# Nanobody mutations at the surface of a bacteriocin immunity protein

The nanobody covered a surface of the target, a bacteriocin immunity protein, formed by helices and the adjoining C-terminal loop. Acidic and polar side chains lay there beside aliphatic and aromatic ones. Nothing was measured: the structures were predicted, and every judgment about binding was drawn from them.

Target sequence: MEKKLINEIITDLTDELSKDKDFDEDALSSKVKNAVREIRRDRNYPVSYGEEQIMNDLNNYYSNIRELALYDYNQIGAEGQLAHSENGTSRTWKNRIDCKDGVVAFCR

Starting nanobody: QLQLVESGGGLVQAGGSLRLSCTASGSAHNMGWFRQGPGKEREFVAVISASSGRTYYVDSVKGRFTISRDNAKNTLYLQMNSLKSEDTAVYYCAAARRRSRELDYWGKGTRVTVSS

This is the structural model for those sequences.
């Protein structure tokens, strides 16, 4: 179920980010929901797939969804800027497409 | 222009194994396997990331199929074990030349027939 995957990722990222005094859980939740929807769209599932099949498949992309949500969360207030240069702590900042590494579309 | 040539298809009994190969004419980024069964839409089977070597599989083949690649040989493999009749399909190699979710280059396919 889509809510289960979203809640798992929000919990995971909240555990990582909870020490940040500027942590905004509502913003994170929004970015996780958007990341799930973007990866679902990019997979371009056949029209014959039901919601349960799609959600089962999206579980395989947990890491991609997590990384994309984290990337977009960290970009809040930085839209339109070049990538941040934080070599010691951020591996998601090279380029947004890196978060979707290995995500390929179904052929129809 | 990247050219992809599959090989290794054939007739095999259920429970058997086959290894598919795909040779690319040059360096490729992400590479993957798709298949089209009789009267069915083409479906994703597996992909291996050029960047991380991370692999993804459709659920119906998890634990039975293994994707791998040899970058020195520009060759992609699909080891198929515990084959079932529903694995009968034309298997297509696909690749991107650059980082992309779209695999724009495709082989002509190799036929796999699994008999009971």
């Amino acid at each position: 179920m889509e809510k289960k995957l979203i809640n798992e990722i929000i919990t995971d990222l909240t555990d990582e980010l909870s020490k940040d005094k500027d942590f905004d859980e509502d913003a994170l939740s929004s970015k996780v929901k958007n990341a799930v929807r973007e990866i679902r769209r990019d997979r371009n599932y056949p029209v014959s797939y039901g919601e349960e099949q799609i959600m089962n498949d999206l579980n395989n992309y947990y890491s991609n969804i997590r990384e994309l949500a984290l990337y977009d969360y960290n970009q809040i207030g930085a839209e339109g800027q070049l990538a941040h240069s934080e070599n010691g702590t951020s591996r998601t900042w090279k380029n947004r497409i890196d978060c979707k590494d290995g995500v390929v579309a179904f052929c129809r | 222009q990247l050219q992809l040539v599959e090989s290794g298809g054939g007739l095999v009994q259920a429970g058997g194994s086959l290894r598919l190969s795909c040779t690319a004419s040059g360096s490729a980024h992400n590479m993957g396997w798709f298949r089209q069964g009789p009267g069915k839409e083409r479906e994703f089977v597996a992909v291996i990331s050029a960047s991380s070597g991370r692999t993804y599989y459709v659920d119906s083949v998890k634990g039975r199929f293994t994707i791998s690649r040899d970058n020195a040989k520009n060759t992609l493999y699909l080891q198929m074990n515990s084959l079932k009749s529903e694995d009968t399909a034309v298997y297509y190699c696909a690749a991107a030349r650059r980082r992309s979710r779209e695999l724009d280059y495709w082989g002509k396919g190799t036929r796999v027939t699994v008999s009971s």

Residues are numbered sequentially along each chain, without an antibody numbering scheme. Each mutant was made from, and compared with, the best design so far, called the reference.

## H29N and R101I

The H29N/R101I mutant outperformed the starting design in silico and became the reference. In CDR3, isoleucine gave up the arginine's salt bridge to target D42 but still touched that residue, kept the backbone hydrogen bond with A105 and reached V103. Binder position 29 had no stable target contact before or after. Elsewhere, binder R54 gained a salt bridge to target E67, while binder Y56 lost its hydrogen bond to the target D101 backbone. The added nonpolar contact may have helped, but neither mutation was tested alone.

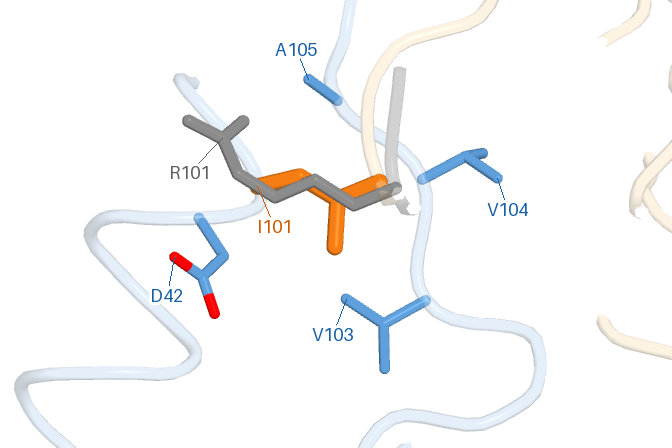
R101I beside target D42, V103, V104 and A105, with the old side chain gray, the new one orange and target residues blue. Here and below, any dashes link polar atoms that lie close in one sampled model; the text counts only contacts that most of the models share.

## V47D

V47D ranked far worse than the reference. The binder's valine had rested against target V104, and with aspartate there the nanobody could not be placed reliably. A carboxylate is costly to strip of water, which probably made it a poor match for this nonpolar spot.

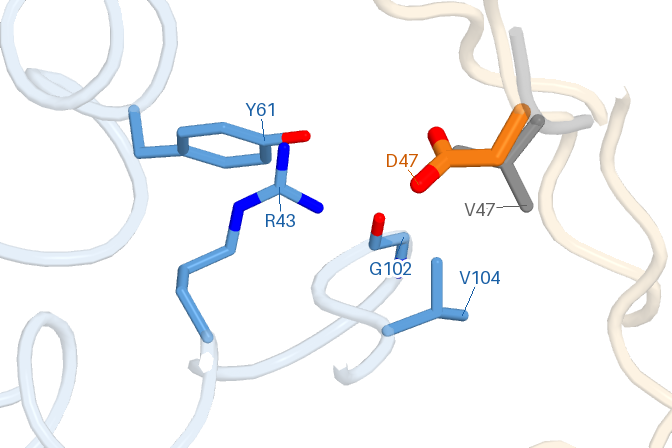
V47D with target R43, Y61, G102 and V104.

## L103W

L103W underperformed by a wide margin in silico. Tryptophan retained the leucine's contact with target V104 and added a hydrogen bond to the A105 backbone, while binder S51 gained one to target D101. However, binder R99 lost its salt bridge to target D98, and binder W106 left target C107. Accommodating the large indole may have displaced neighboring parts of CDR3.

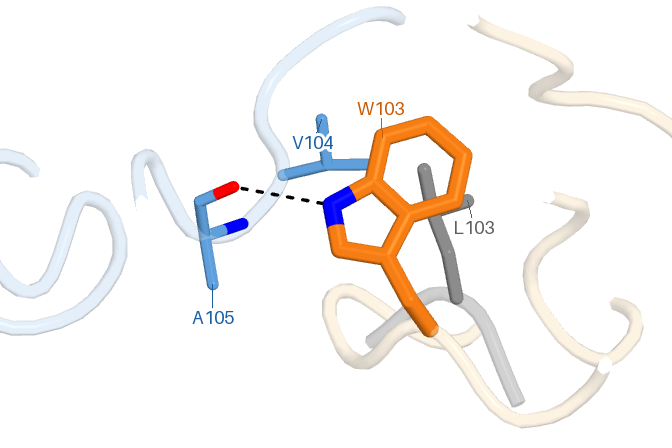
L103W next to target V104 and A105.

## N30F and I101L

Together, N30F and I101L ranked worse than the reference. Binder position 30 shifted its contact from target V104 to D101 and G102. Leucine at binder 101 kept target V103 but exchanged D42 and the backbone bond with A105 for I97 and K100. The binder framework gained contacts with target F106 and R108, while those with S48 and C107 disappeared. With so much rearranged, the decline could not be assigned to either mutation.

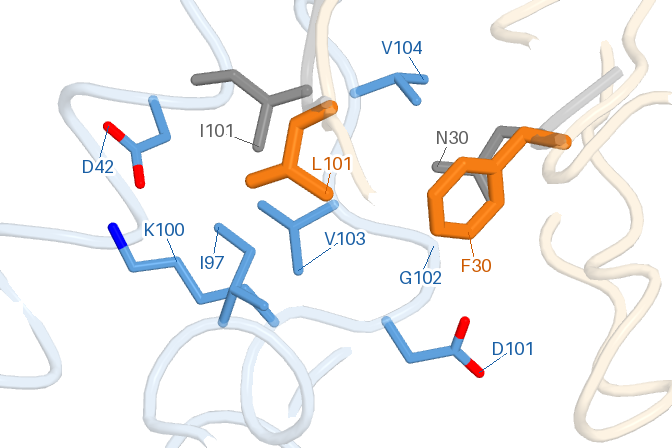
N30F and I101L among target D42, I97, K100, D101, G102, V103 and V104.

## S49R and L103K

The S49R/L103K mutant ranked far worse and yielded no dependable model of the complex. In the reference, binder S49 hydrogen-bonded to target D101, and binder L103 lay against target V104. Arginine may have been too long for the serine's place despite the nearby acid, or lysine too polar for the valine; the pair did not separate these possibilities.

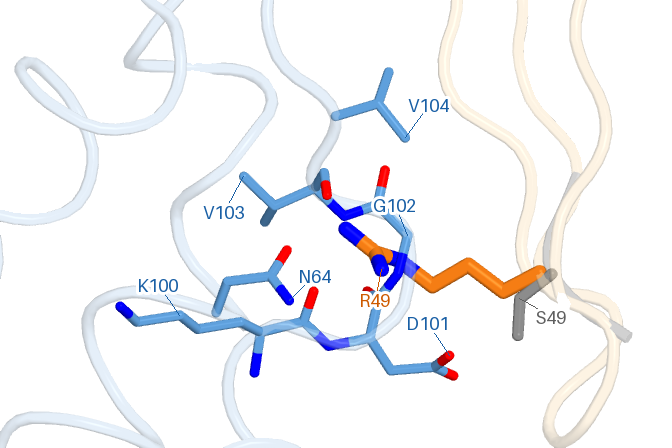
S49R laid onto the reference pose, with target N64, K100, D101, G102, V103 and V104.

## V47W and S100W

Combining V47W with S100W gave a mutant that underperformed heavily in silico. Binder V47 had contacted target V104, whereas binder S100 had only grazed target V103. The mutant's placement was too uncertain to assign new contacts. Crowding by either tryptophan was a plausible cause.

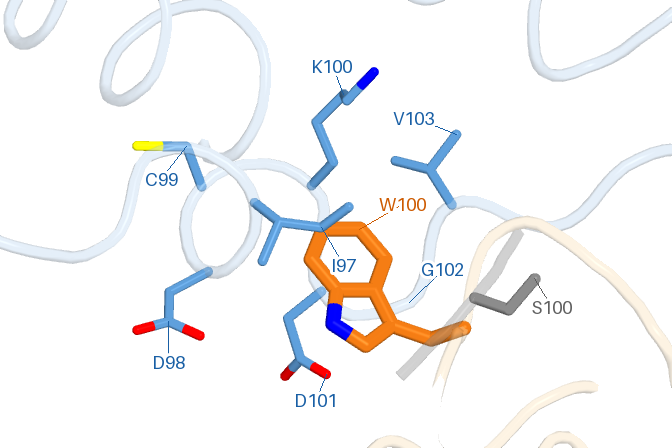
S100W beside the target stretch from I97 to V103.

## L103S

On its own, L103S ranked far worse. It removed the leucine that had covered target V104, and no reliable binding arrangement emerged. A small polar side chain probably could not supply the same hydrophobic contact. Taken with L103W, this suggested that the site was sensitive to side-chain size in both directions.

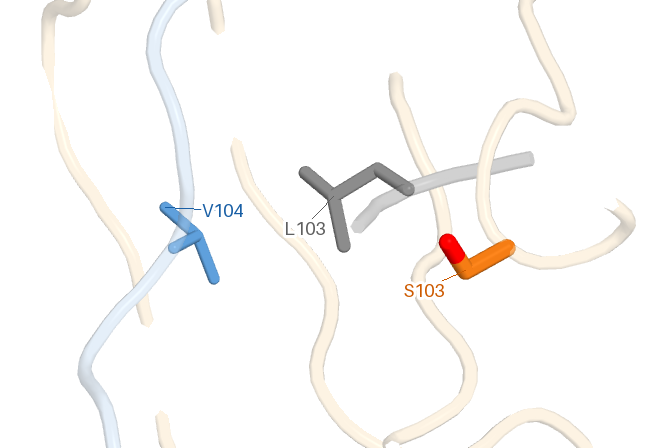
L103S superimposed on the reference pose, next to target V104.

## S51M

S51M ranked about level with the reference and was not adopted. The binder's CDR2 serine had made only glancing contact with target D101, whereas methionine lay against both D98 and D101. A nonpolar chain offers little to carboxylates, which may explain why the extra contact brought no advantage.

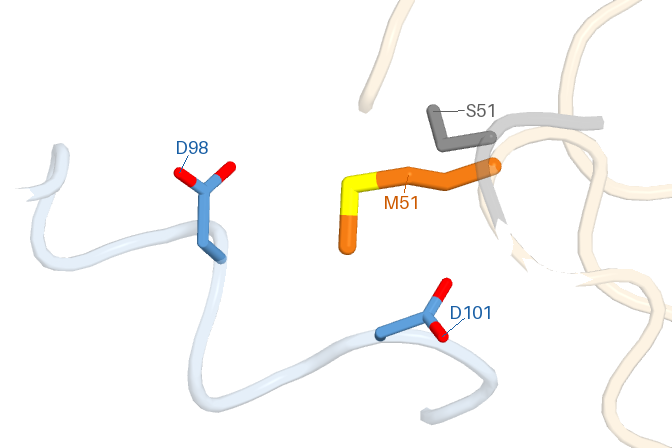
S51M with target D98 and D101.

## V47W and Y56A

The V47W/Y56A mutant fell far below the reference in the ranking. Binder Y56 had pressed against target Y61 and G102 and hydrogen-bonded to N64, while binder V47 met target V104. The mutant could not be positioned with confidence. Losing the tyrosine's ring and hydroxyl was a likely cost, but V47W had already appeared in another poorly ranked pair and may have contributed.

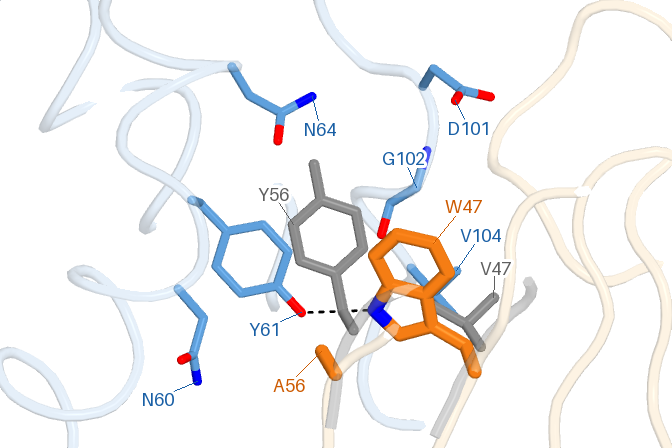
V47W and Y56A with target N60, Y61, N64, D101, G102 and V104.

## N30L and I101Y

N30L with I101Y ranked better, and both were carried forward alongside H29N. Tyrosine at binder 101 kept target V103, gave up D42 and the backbone bond with A105, and reached I97 and K100, hydrogen-bonding to the I97 backbone. Binder L30 only brushed target D101, G102 and V104, where asparagine had sat against V104. The binder's R42 and E43 gained target R108 and F106, respectively, its V47 moved from target V104 to G102, and its E41 and R99 lost target S48 and I97.

A similar shift had accompanied the worse-ranked N30F/I101L. The tyrosine's hydrogen bond or the smaller residue at position 30 might have made the difference, but neither was isolated.

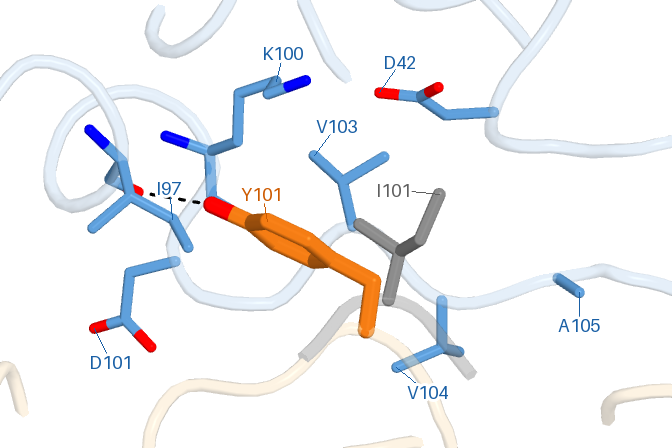
I101Y among target D42, I97, K100, D101, V103, V104 and A105.

## Y101D

Y101D left the ranking essentially unchanged, so the reference kept its tyrosine. The binder's new aspartate lost the contacts with target I97, K100 and V103 and sat near the similarly charged target D42. Binder V47 also lost target G102. These changes looked unfavorable and did not explain the result, which suggested that the tyrosine's contacts were dispensable.

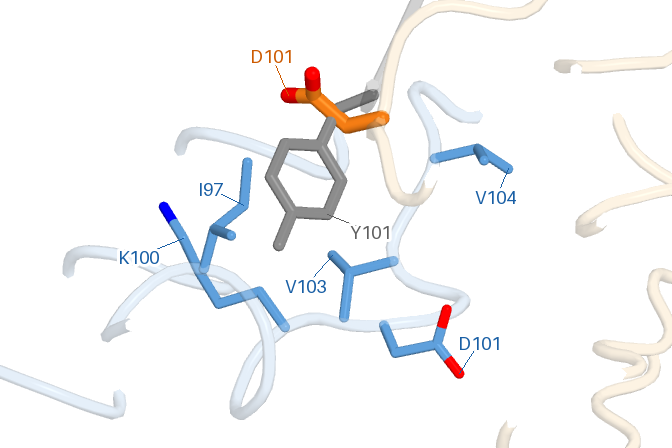
Binder mutation Y101D with target I97, K100, D101, V103 and V104.

## Y101W

Y101W neither outperformed nor underperformed the reference appreciably in silico, and was set aside. Of the tyrosine's target partners, tryptophan kept only I97, without the hydrogen bond, and binder V47 again lost target G102. That both a small acid and a large aromatic were tolerated pointed to a permissive position.

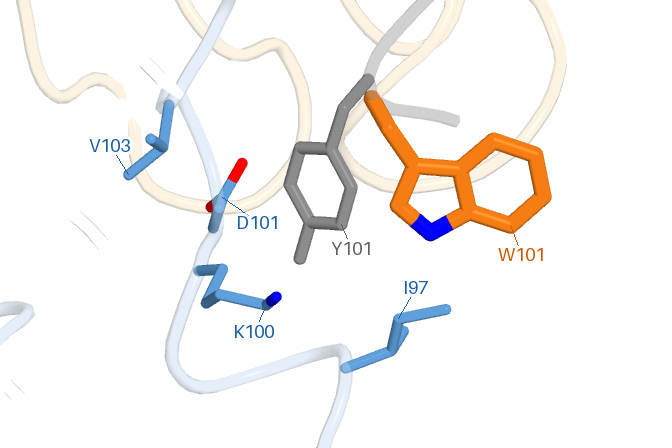
Y101W beside target I97, K100, D101 and V103.

## L103E

L103E ranked far worse than the reference. With glutamate replacing the binder leucine that contacted target V104, the prediction settled on no trustworthy complex. As with serine, the likely problem was the loss of a hydrophobic partner for the valine, here compounded by a charge.

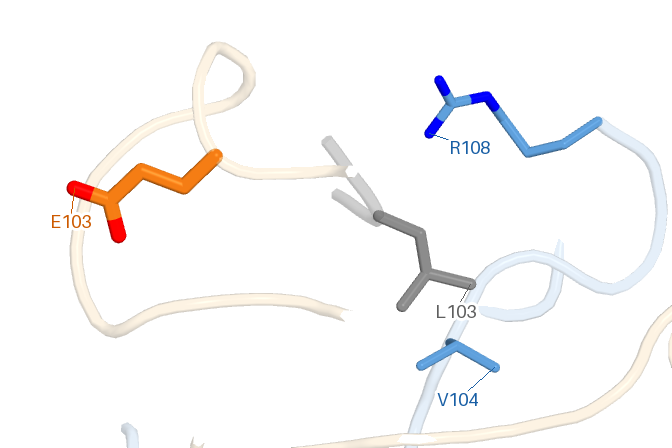
L103E laid onto the reference pose, with target V104 and R108.

## R99L

The R99L mutant was roughly tied with the reference and was not carried forward. It traded the arginine's salt bridge to target D98 for leucine contacts with target I97, D98 and D101. The new packing may have offset the lost charge pair, or neither may have mattered much.

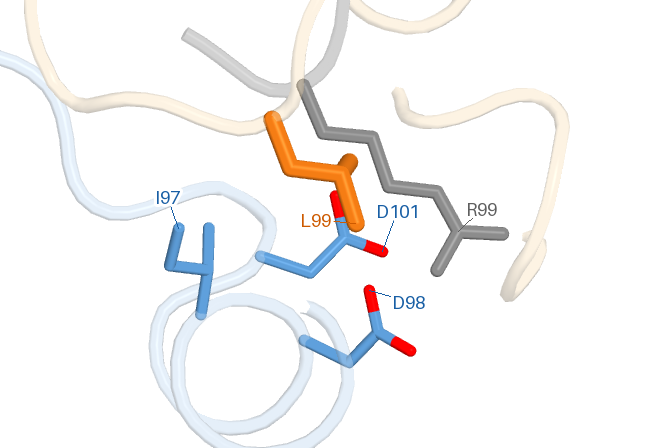
R99L with target I97, D98 and D101.

## Y56L and L103D

Y56L and L103D together underperformed severely in silico. In this reference, binder Y56 contacted target Y61, N64 and G102, with hydrogen bonds to N64 and the D101 backbone, and binder L103 contacted target V104. The mutant had no reliable placement. Leucine lacks the tyrosine's hydroxyl and aspartate suits a valine poorly, so either mutation could have been responsible.

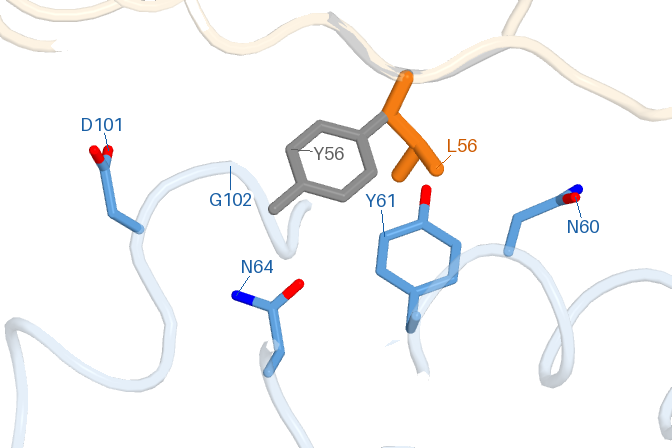
Y56L superimposed on the reference pose, with target N60, Y61, N64, D101 and G102.

## Y56G

Y56G alone ranked far worse. Glycine made no lasting contact with the target, forfeiting the tyrosine's interactions with target Y61, N64, D101 and G102. Binder S51 also lost its hydrogen bond to target D101, although binder D59 was no longer close to the like charge of target D57. The tyrosine had spanned a target helix and the C-terminal loop, and this single mutation supported its role as an anchor.

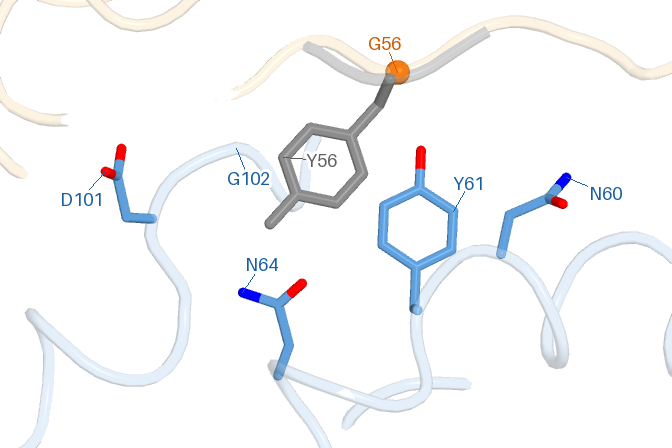
Y56G with target N60, Y61, N64, D101 and G102.

## R98P

R98P outperformed the reference in silico and was adopted. Neither arginine nor proline at binder 98 touched the target consistently, so the effect was presumably indirect. Nearby, binder Y101 left target K100, gained contacts with target D98 and D101, and hydrogen-bonded to D98. Proline restricts the backbone and may have favored a CDR3 shape suited to this surface, although removing the arginine's charge could also have mattered.

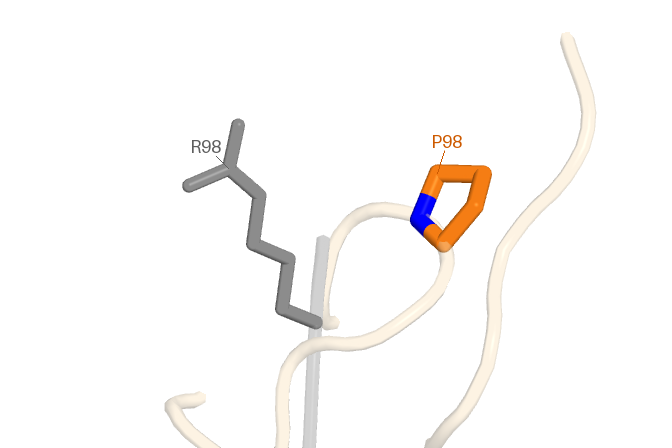
R98P with the earlier binder laid onto the new pose and no target residue near enough to be drawn.

## Y101V and L103Y

The Y101V/L103Y mutant ranked far worse than the new reference. Valine at binder 101 left target I97, D98 and D101 for D42, V103 and a backbone bond with A105. Tyrosine at binder 103 still met target V104 but lost the leucine's backbone hydrogen bond to target R108. Binder F34 and R42 also lost target R108, and binder E43 lost target F106, while binder N29 gained a hydrogen bond to target D101. The earlier single mutants made L103Y the likelier cause, though this pair could not establish that.

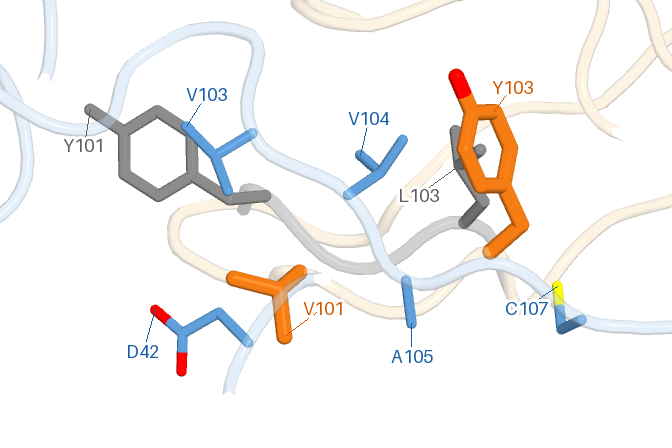
Y101V and L103Y with target D42, V103, V104, A105 and C107, the earlier binder laid onto the new pose.

## The design with H29N, N30L, R98P and R101Y

The best design overall carried H29N, N30L, R98P and R101Y, the last reached by way of isoleucine. It ranked far better than the starting nanobody, and its interface was predicted with confidence.

Final sequence: QLQLVESGGGLVQAGGSLRLSCTASGSANLMGWFRQGPGKEREFVAVISASSGRTYYVDSVKGRFTISRDNAKNTLYLQMNSLKSEDTAVYYCAAARPRSYELDYWGKGTRVTVSS

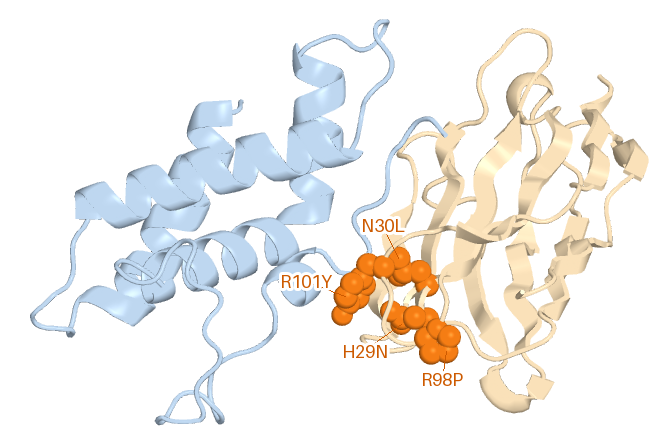
The whole final complex, with the target pale blue, the binder pale orange and side chains that differ from the start as orange spheres.

## What the predictions favored against this target

The predictions favored a medium-sized aliphatic side chain, leucine, at binder 103 against target V104, and tyrosine at binder 56, lying on target Y61 and G102 and hydrogen-bonding to N64. They also favored the compact, nonpolar valine at binder 47, near target G102 and V104. Single mutations at each of these positions were very costly.

Around them, the binder's S49, S51 and S52 hydrogen-bonded to target D101, its R54 paired with target E67, and its D59 and K62 bonded to target N60. Binder framework residues, including F34, R42, F44 and W106, held the target's tail at F106 and R108. Most of these supporting contacts went untested. Binder positions 51, 99 and 101 tolerated quite different side chains, and the predicted gains came from proline at 98 and from paired changes in CDR1 and at 101.

The clearest choices to avoid were a small polar, acidic or bulky aromatic residue at binder 103, aspartate at 47 and loss of the side chain at 56. Tryptophan at 47 or 100, arginine at 49 and phenylalanine at 30 were also suspect, although they appeared only in double mutants.